Student: The target is the FAD assembly factor SdhE from Hydrogenovibrio: MYQLLTPTWQILTEELQRKALANACRRGNAETEVLLKPYVSQLKNEDERILFARLLEQEDQALFEWMMDEMQAPDEFRELIRNIRRHYLQVEGSF

The starting binder is a nanobody, numbered sequentially along its chain: DVQLQASGGGSVQAGGSLRLSCVASQNIVRIYFVGWYRQVPGSQRERVALIFPDFTKYAGSVEGRFTISRDNAKNSIYLQMNNLKPEDSAVYYCRASLDGDYWGQGTQVTVSS

Co-folded model of the target and the binder:
Amino acid sequence: MYQLLTPTWQILTEELQRKALANACRRGNAETEVLLKPYVSQLKNEDERILFARLLEQEDQALFEWMMDEMQAPDEFRELIRNIRRHYLQVEGSF
Amino acid sequence: DVQLQASGGGSVQAGGSLRLSCVASQNIVRIYFVGWYRQVPGSQRERVALIFPDFTKYAGSVEGRFTISRDNAKNSIYLQMNNLKPEDSAVYYCRASLDGDYWGQGTQVTVSS
């Protein structure tokens, strides 16, 4: 069970929050890590890091489905997923 | 907008092979992923094979039998289907996910016992 937003989260530095998020991108499949981990550097403030942490607390199968079709995601994550996809497209999405 | 044209479907005996092609009207240089889906009447489309820049993913039911590939010079995506089974019969659609989603019109694959 992933749990990132514990009371300890609030006392972590920005660097430690980013490290925890990057670690949490390592899941049971490489596809989710490849799509999500590059976005950690794009999180500008703590509100964005908290939303990303809540996304990472979701189950792997649901995450992958939403990454392929953001309209299937809960409304709260939809814009974040679009931004993750766009970042991946800009950085990795070249043939 | 991007237009996708799928072709290469047809009828084949079980155990046979087919190669599907999907040609894009524009150079698809910057993509999130491209791939193939299939649909049997009355069911939702299911993912068959996807290519991301960094990895490829197959449905479990086709892994080892199907191979997705692309040819950048021809703006084309292919699905090589070997050892075909009757349950592979479906309309196959190509998809390109860029900033938006674009779908081809579909090509029928029919596999007889």

What does the site look like?

Tutor: It is mostly helical. The target's Val34, Leu35, Phe64, Met67, Met68, Tyr88 and Leu89 offer nonpolar surface, with charged Glu31, Glu65, Arg85 and Arg86 nearby and a loop around Gly93. All structures and binding effects here are computed predictions, not measurements.

Student: In the first trial, does P53V/F55S/D99E leave binding unchanged?

Tutor: No, predicted binding goes down. Originally, the binder's CDR2 sets Pro53 against target Tyr88 and Phe55 against target Glu31, Val34 and Leu35, while CDR3's Asp99 pairs with target Arg86. Serine would surrender nonpolar coverage, but the variant has no reliable pose to confirm that.

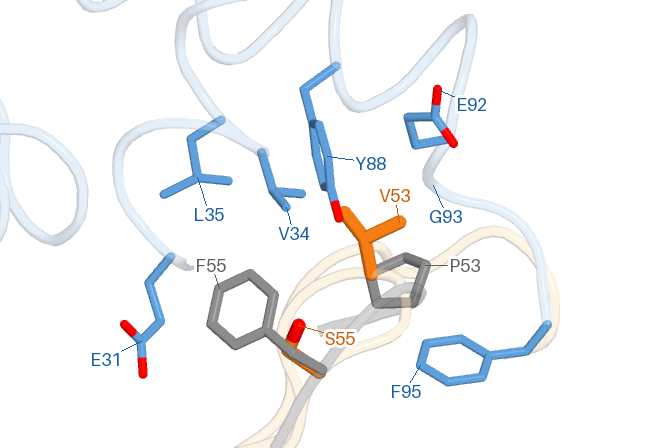
P53V/F55S overlaid on the earlier pose near target Val34, Leu35 and Tyr88, with old side chains gray, new ones orange and target residues blue. In every panel, a dashed line is a polar contact in that particular model; a bond that most other predictions lack is treated as absent in the text.

Student: Claim: R30I/D54T/F55I and the running best bind about equally. True or false?

Tutor: False; the variant is predicted to bind worse. The binder's Arg30, in CDR1, hydrogen-bonds to the target's Gln90 backbone, and its Asp54 to target Tyr88. Isoleucine's side chain cannot hydrogen-bond, and Phe55's ring goes too, but the new contacts are uncertain.

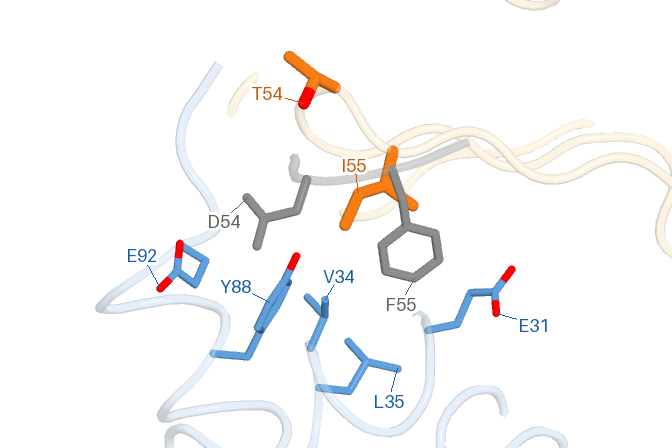
D54T/F55I overlaid on the earlier pose near target Val34, Leu35 and Tyr88.

Student: Is L98I/D99N an upgrade?

Tutor: No, a predicted downgrade, with no dependable pose. Binder Leu98 only grazes target Arg85, whereas Asp99 forms a salt bridge with target Arg86. Losing that charge is a plausible cause.

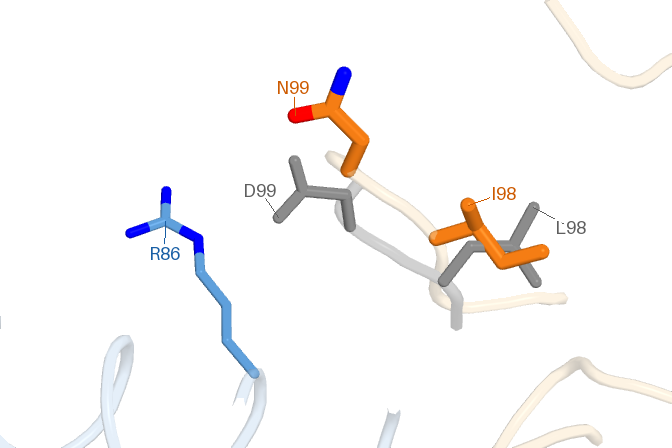
L98I/D99N overlaid on the earlier pose near target Arg86.

Student: Say we put P53V alone into the binder. Gain, loss, or no real change?

Tutor: A predicted loss. Proline lies against the target's Tyr88, Glu92, Gly93 and Phe95, and valine's placement is unresolved. In this sequence, CDR2 may rely on proline's rigidity.

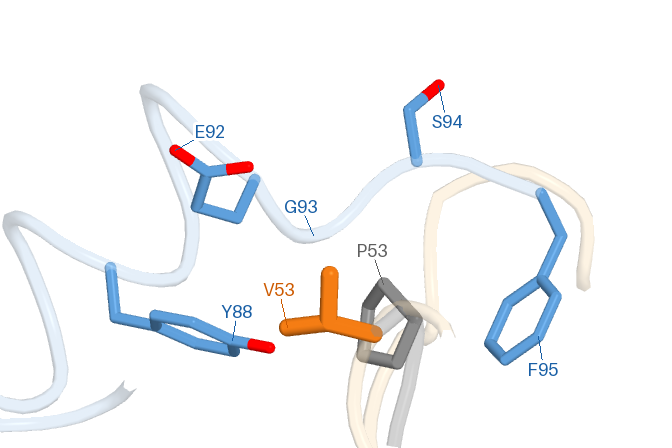
P53V overlaid on the earlier pose near target Tyr88, Gly93 and Phe95.

Student: Does Y32I bring about stronger binding?

Tutor: No, modelled binding weakens. CDR1's Tyr32 contacts the target's Leu35, Met67, Arg85 and Tyr88, and hydrogen-bonds to that Met67's backbone. Isoleucine is shorter and lacks the hydroxyl, and no trustworthy pose emerges.

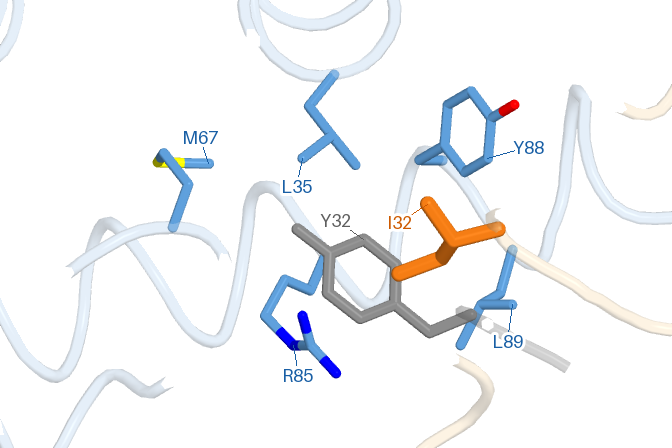
Y32I near target Leu35, Met67, Arg85 and Tyr88.

Student: Is V29A/Y32Q expected to increase affinity?

Tutor: No; a decrease is expected. Binder Val29 only skims the target's Gly93, Ser94 and Phe95. Glutamine at 32 may be too polar for the surface tyrosine covers, though the pose is uncertain.

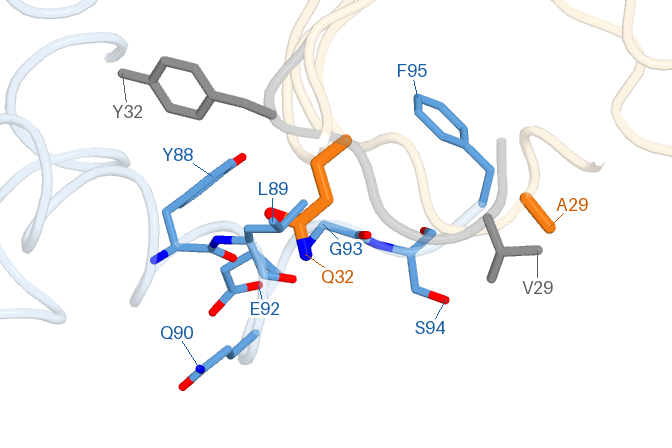
V29A/Y32Q overlaid on the earlier pose near target Tyr88, Gly93 and Phe95.

Student: Does I31F/P53A leave binding unchanged?

Tutor: No, computed binding falls. Binder Ile31 makes a backbone hydrogen bond with target Gly93 and, like Pro53, touches target Phe95. Phenylalanine might crowd this spot while alanine covers less, but no credible pose settles it.

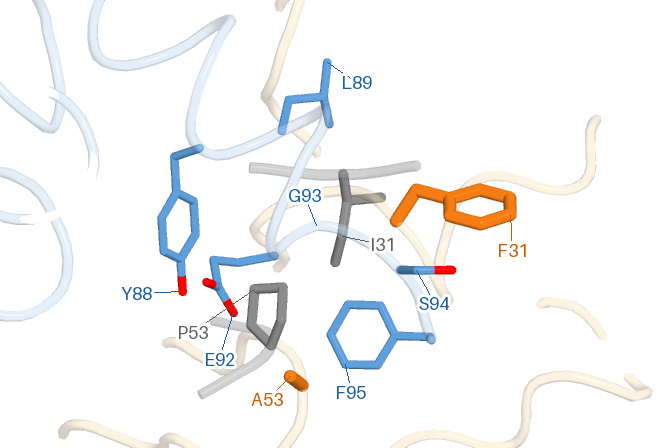
I31F/P53A overlaid on the earlier pose near target Tyr88, Gly93 and Phe95.

Student: Claim: Y32F/F33H binds about as well as the running best. True or false?

Tutor: False; predicted binding is worse. The binder loses Tyr32's hydroxyl, and polar histidine replaces Phe33, which rests on target Met68. Either could matter, and the variant's placement is unclear.

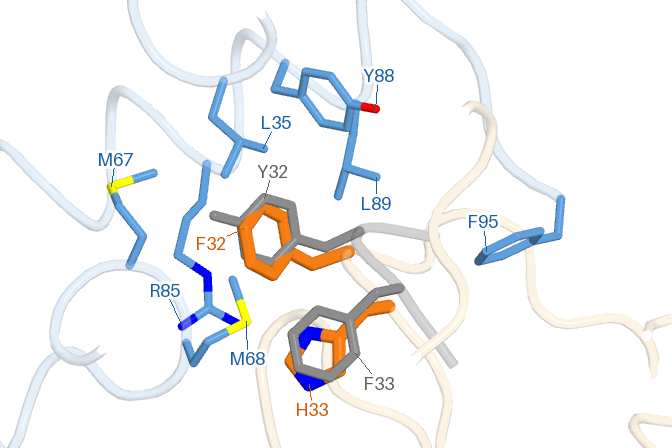
Y32F/F33H near target Met67, Met68 and Tyr88.

Student: Is V29T/Y32I an upgrade?

Tutor: Yes, a predicted upgrade, and it becomes the running best. Binder Ile32 gives up target Met67, keeps Leu35, Arg85 and Tyr88, and adds Leu89. Binder Arg30 gains a hydrogen bond to target Ser94, while Asp54 loses its bond to target Tyr88. Since Y32I alone fares worse, Thr29 appears to matter, although its faint contacts match valine's and don't explain why.

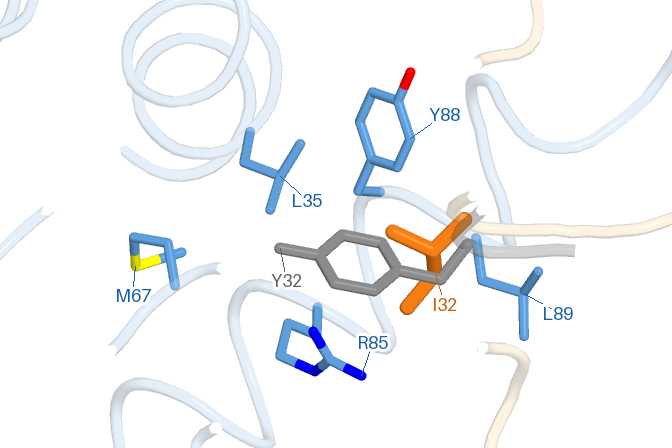
Y32I near target Leu35, Arg85, Tyr88 and Leu89.

Student: Say we add I31V/F33A/D99E. Gain, loss, or no real change?

Tutor: A predicted gain, so all are carried forward. Binder Val31 preserves the contacts with target Gly93 and Phe95, and Ala33 still touches target Met68. Binder Glu99 trades the salt bridge with target Arg86 for a backbone hydrogen bond to Arg85. The binder's Leu50 and Phe52 now reach target Phe64, so smaller CDR1 side chains may let CDR2 settle in, but no replacement is isolated.

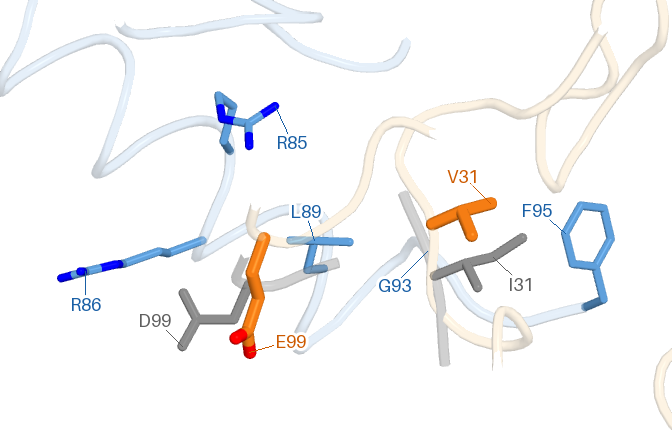
I31V/D99E near target Arg85, Arg86, Gly93 and Phe95.

Student: Does F52Y/K57S/R95N bring about stronger binding?

Tutor: No, predicted binding weakens sharply, and no convincing pose remains. In the running best, binder Phe52 lies against target Glu31 and Phe64, while binder Lys57 and Arg95 form salt bridges with target Glu31 and Glu65, respectively. Removing both positive charges probably suits this acidic patch poorly.

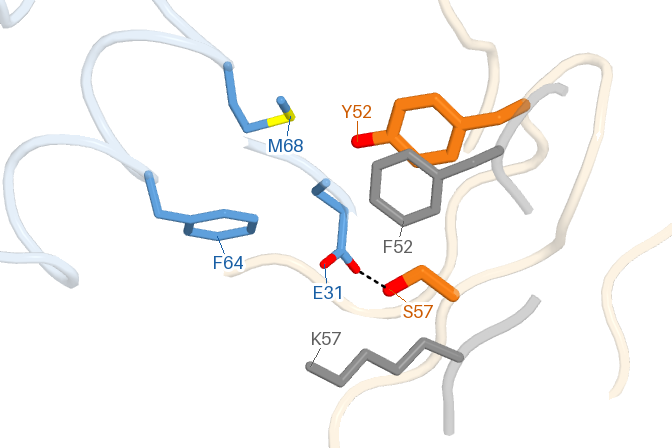
F52Y/K57S near target Glu31, Phe64 and Met68.

Student: Is P53V/D54G expected to increase affinity?

Tutor: Yes, an increase is expected, making this the running best. Binder Val53 keeps proline's contact with target Tyr88, leaves Gly93, and reaches Glu31, Val34 and Leu35. Binder Gly54 removes a negative charge near target Glu92. P53V alone hurts the starting design, so valine may need glycine's flexibility or the intervening replacements.

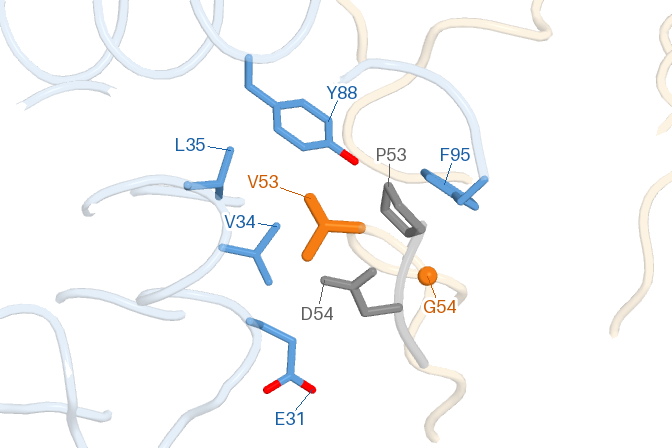
P53V/D54G, with the old binder overlaid on the new pose, near target Val34, Leu35 and Tyr88.

Student: Does R30F/G54Y leave binding unchanged?

Tutor: No, predicted binding drops steeply. Binder Phe30 lies against target Glu92 and Gly93 but loses arginine's hydrogen bond to the target's Leu89 backbone. Binder Tyr54 reaches target Val34, while Val53 loses target Glu31 and Leu35. The new rings seem to displace useful contacts.

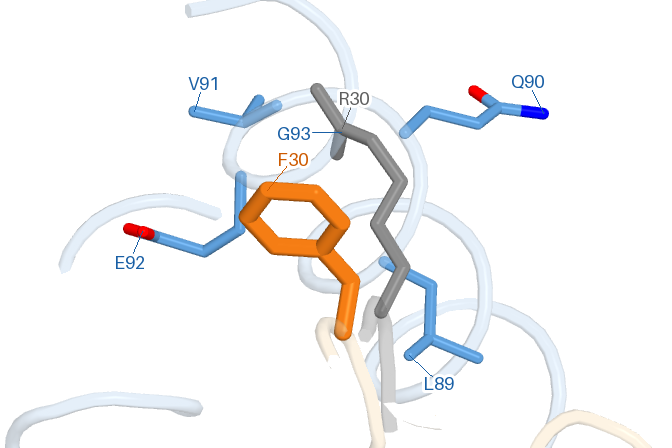
R30F near target Leu89, Glu92 and Gly93.

Student: Claim: G54Y/R95I and the running best bind about equally. True or false?

Tutor: False; the variant is predicted to bind far worse. Binder Tyr54 contacts target Val34 and Phe95, which glycine at most brushes. But binder Ile95 has no lasting contact, where arginine hydrogen-bonds to the target's Met68 backbone, and Ser97 loses its bond to target Arg85. The extra packing apparently cannot compensate.

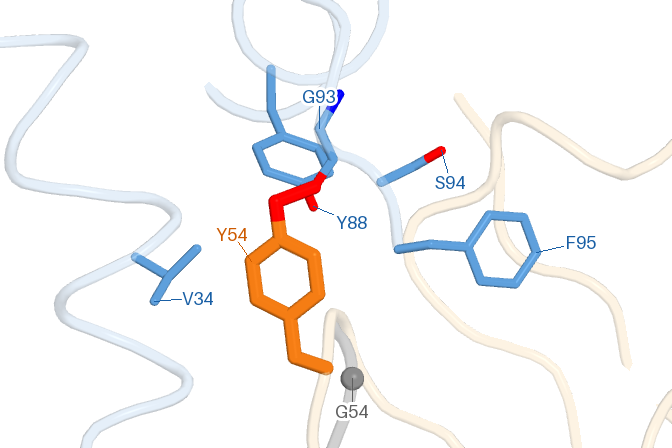
G54Y near target Val34, Tyr88 and Phe95.

Student: Is V53I an upgrade?

Tutor: No, a predicted downgrade. Isoleucine touches the same target residues as valine: Glu31, Val34, Leu35 and Tyr88. The contacts don't explain the loss; perhaps the extra carbon fits awkwardly.

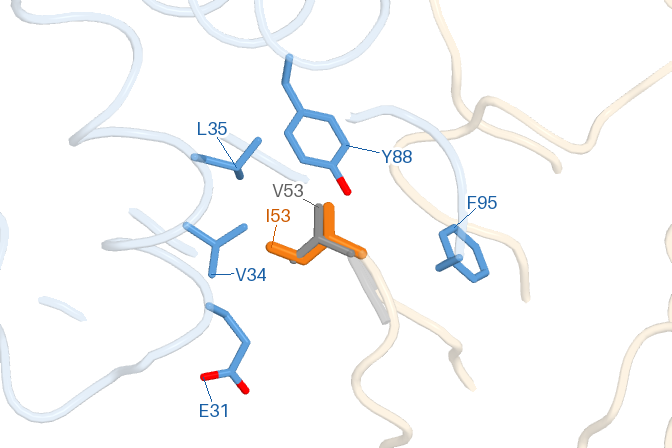
V53I near target Glu31, Val34, Leu35 and Tyr88.

Student: Say we introduce T29N. Gain, loss, or no real change?

Tutor: No real change is predicted, so threonine stays. It rests on target Ser94, while asparagine only brushes Gly93 and Ser94. This peripheral position seems to accept either small polar residue.

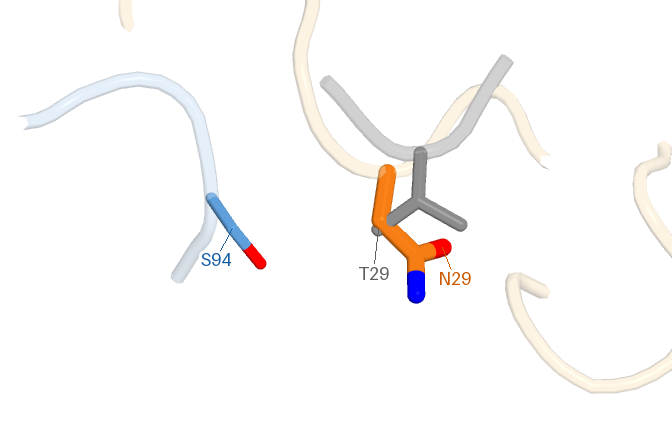
T29N near target Ser94.

Student: Does I32V/G54L bring about stronger binding?

Tutor: No, modelled binding weakens greatly. Binder Val32 retains target Arg85 and Leu89 but loses Tyr88. Binder Leu54 finds no stable partner, and Val53 again loses target Glu31. Position 32 may be underfilled, and position 54 too bulky.

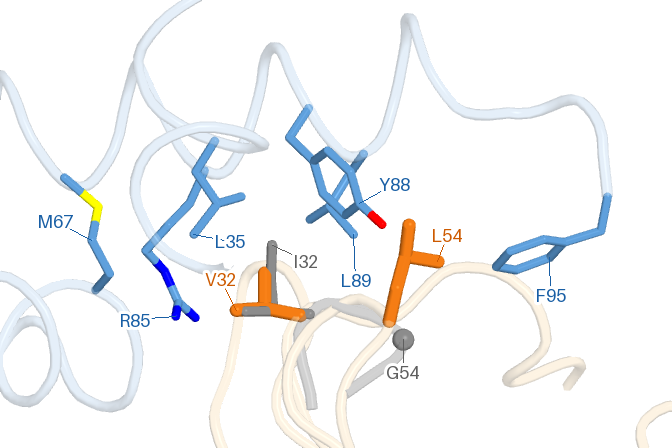
I32V/G54L near target Arg85, Tyr88, Leu89 and Phe95.

Student: Is L50I expected to increase affinity?

Tutor: Yes, an increase is expected, and it is carried forward. Both side chains at this CDR2 position contact target Met68, and the binder's framework Arg47 loses its contact there. That doesn't explain the gain, though isoleucine's branching might fit the methionine better.

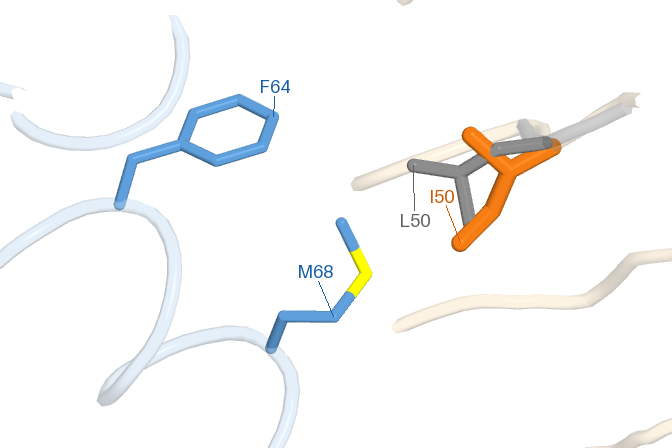
L50I near target Phe64 and Met68.

Student: Does I32Y/A33F leave binding unchanged?

Tutor: No, predicted binding falls heavily. Binder Tyr32 keeps isoleucine's partners and hydrogen-bonds to target Arg85, and Phe33 presses on target Met68, which alanine only grazes. However, binder Ile50 loses that methionine, and Ser97 and Leu98 lose their hydrogen bonds to target Arg85. The restored rings appear to compete with their neighbors.

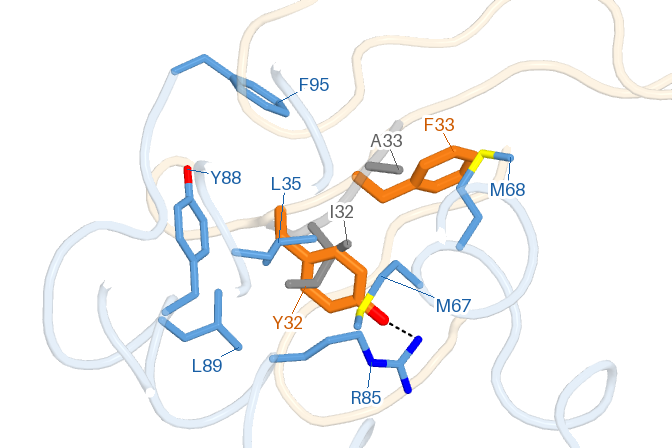
I32Y/A33F near target Met68, Arg85, Tyr88 and Leu89.

Student: Which design is best overall?

Tutor: The one carrying V29T/I31V/Y32I/F33A/L50I/P53V/D54G/D99E. It is predicted to bind far better than the start, with a confidently modelled interface.

Its sequence is: DVQLQASGGGSVQAGGSLRLSCVASQNITRVIAVGWYRQVPGSQRERVAIIFVGFTKYAGSVEGRFTISRDNAKNSIYLQMNNLKPEDSAVYYCRASLEGDYWGQGTQVTVSS

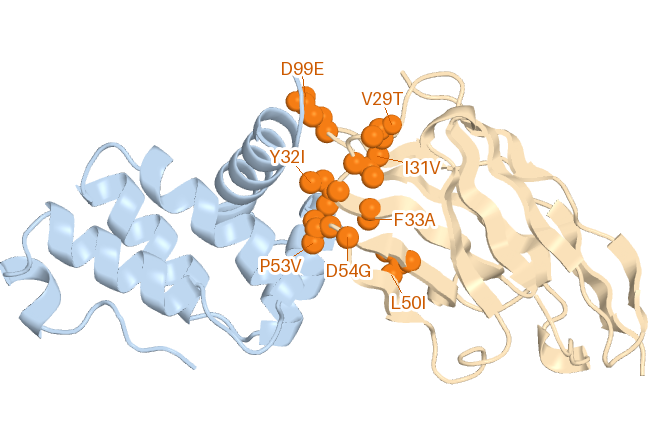
The final complex, with the target pale blue, the binder pale orange and side chains that differ from the start as orange spheres.

Student: What does this target want from a binder?

Tutor: The predictions favor a closely fitted nonpolar center. The binder's Ile32 meets target Tyr88 and Leu89, Ile50 meets Met68, and Val53 meets Val34, Leu35 and Tyr88. The binder's aromatic Phe52 spans target Leu35, Phe64, Met67 and Met68, and its Phe55 covers target Ala30, Glu31 and Val34.

Around that center, they favor complementary charges: binder Arg47 with target Glu65, binder Lys57 with target Glu31, and binder Glu99 with target Arg86, a salt bridge present in the final model. The binder's Arg30 and Arg95 hydrogen-bond to the target's backbone, while its Ser97 and the Leu98 backbone hold target Arg85.

They also favor a small polar residue at binder position 29, alanine at 33 and glycine at 54. Avoid isoleucine at 53, bulk at 54, restoring the rings at 32 and 33 together, and stripping the charged anchors. Most of this evidence comes from combined replacements, and as Y32I and P53V show, a side chain's predicted value depends on the rest of the binder.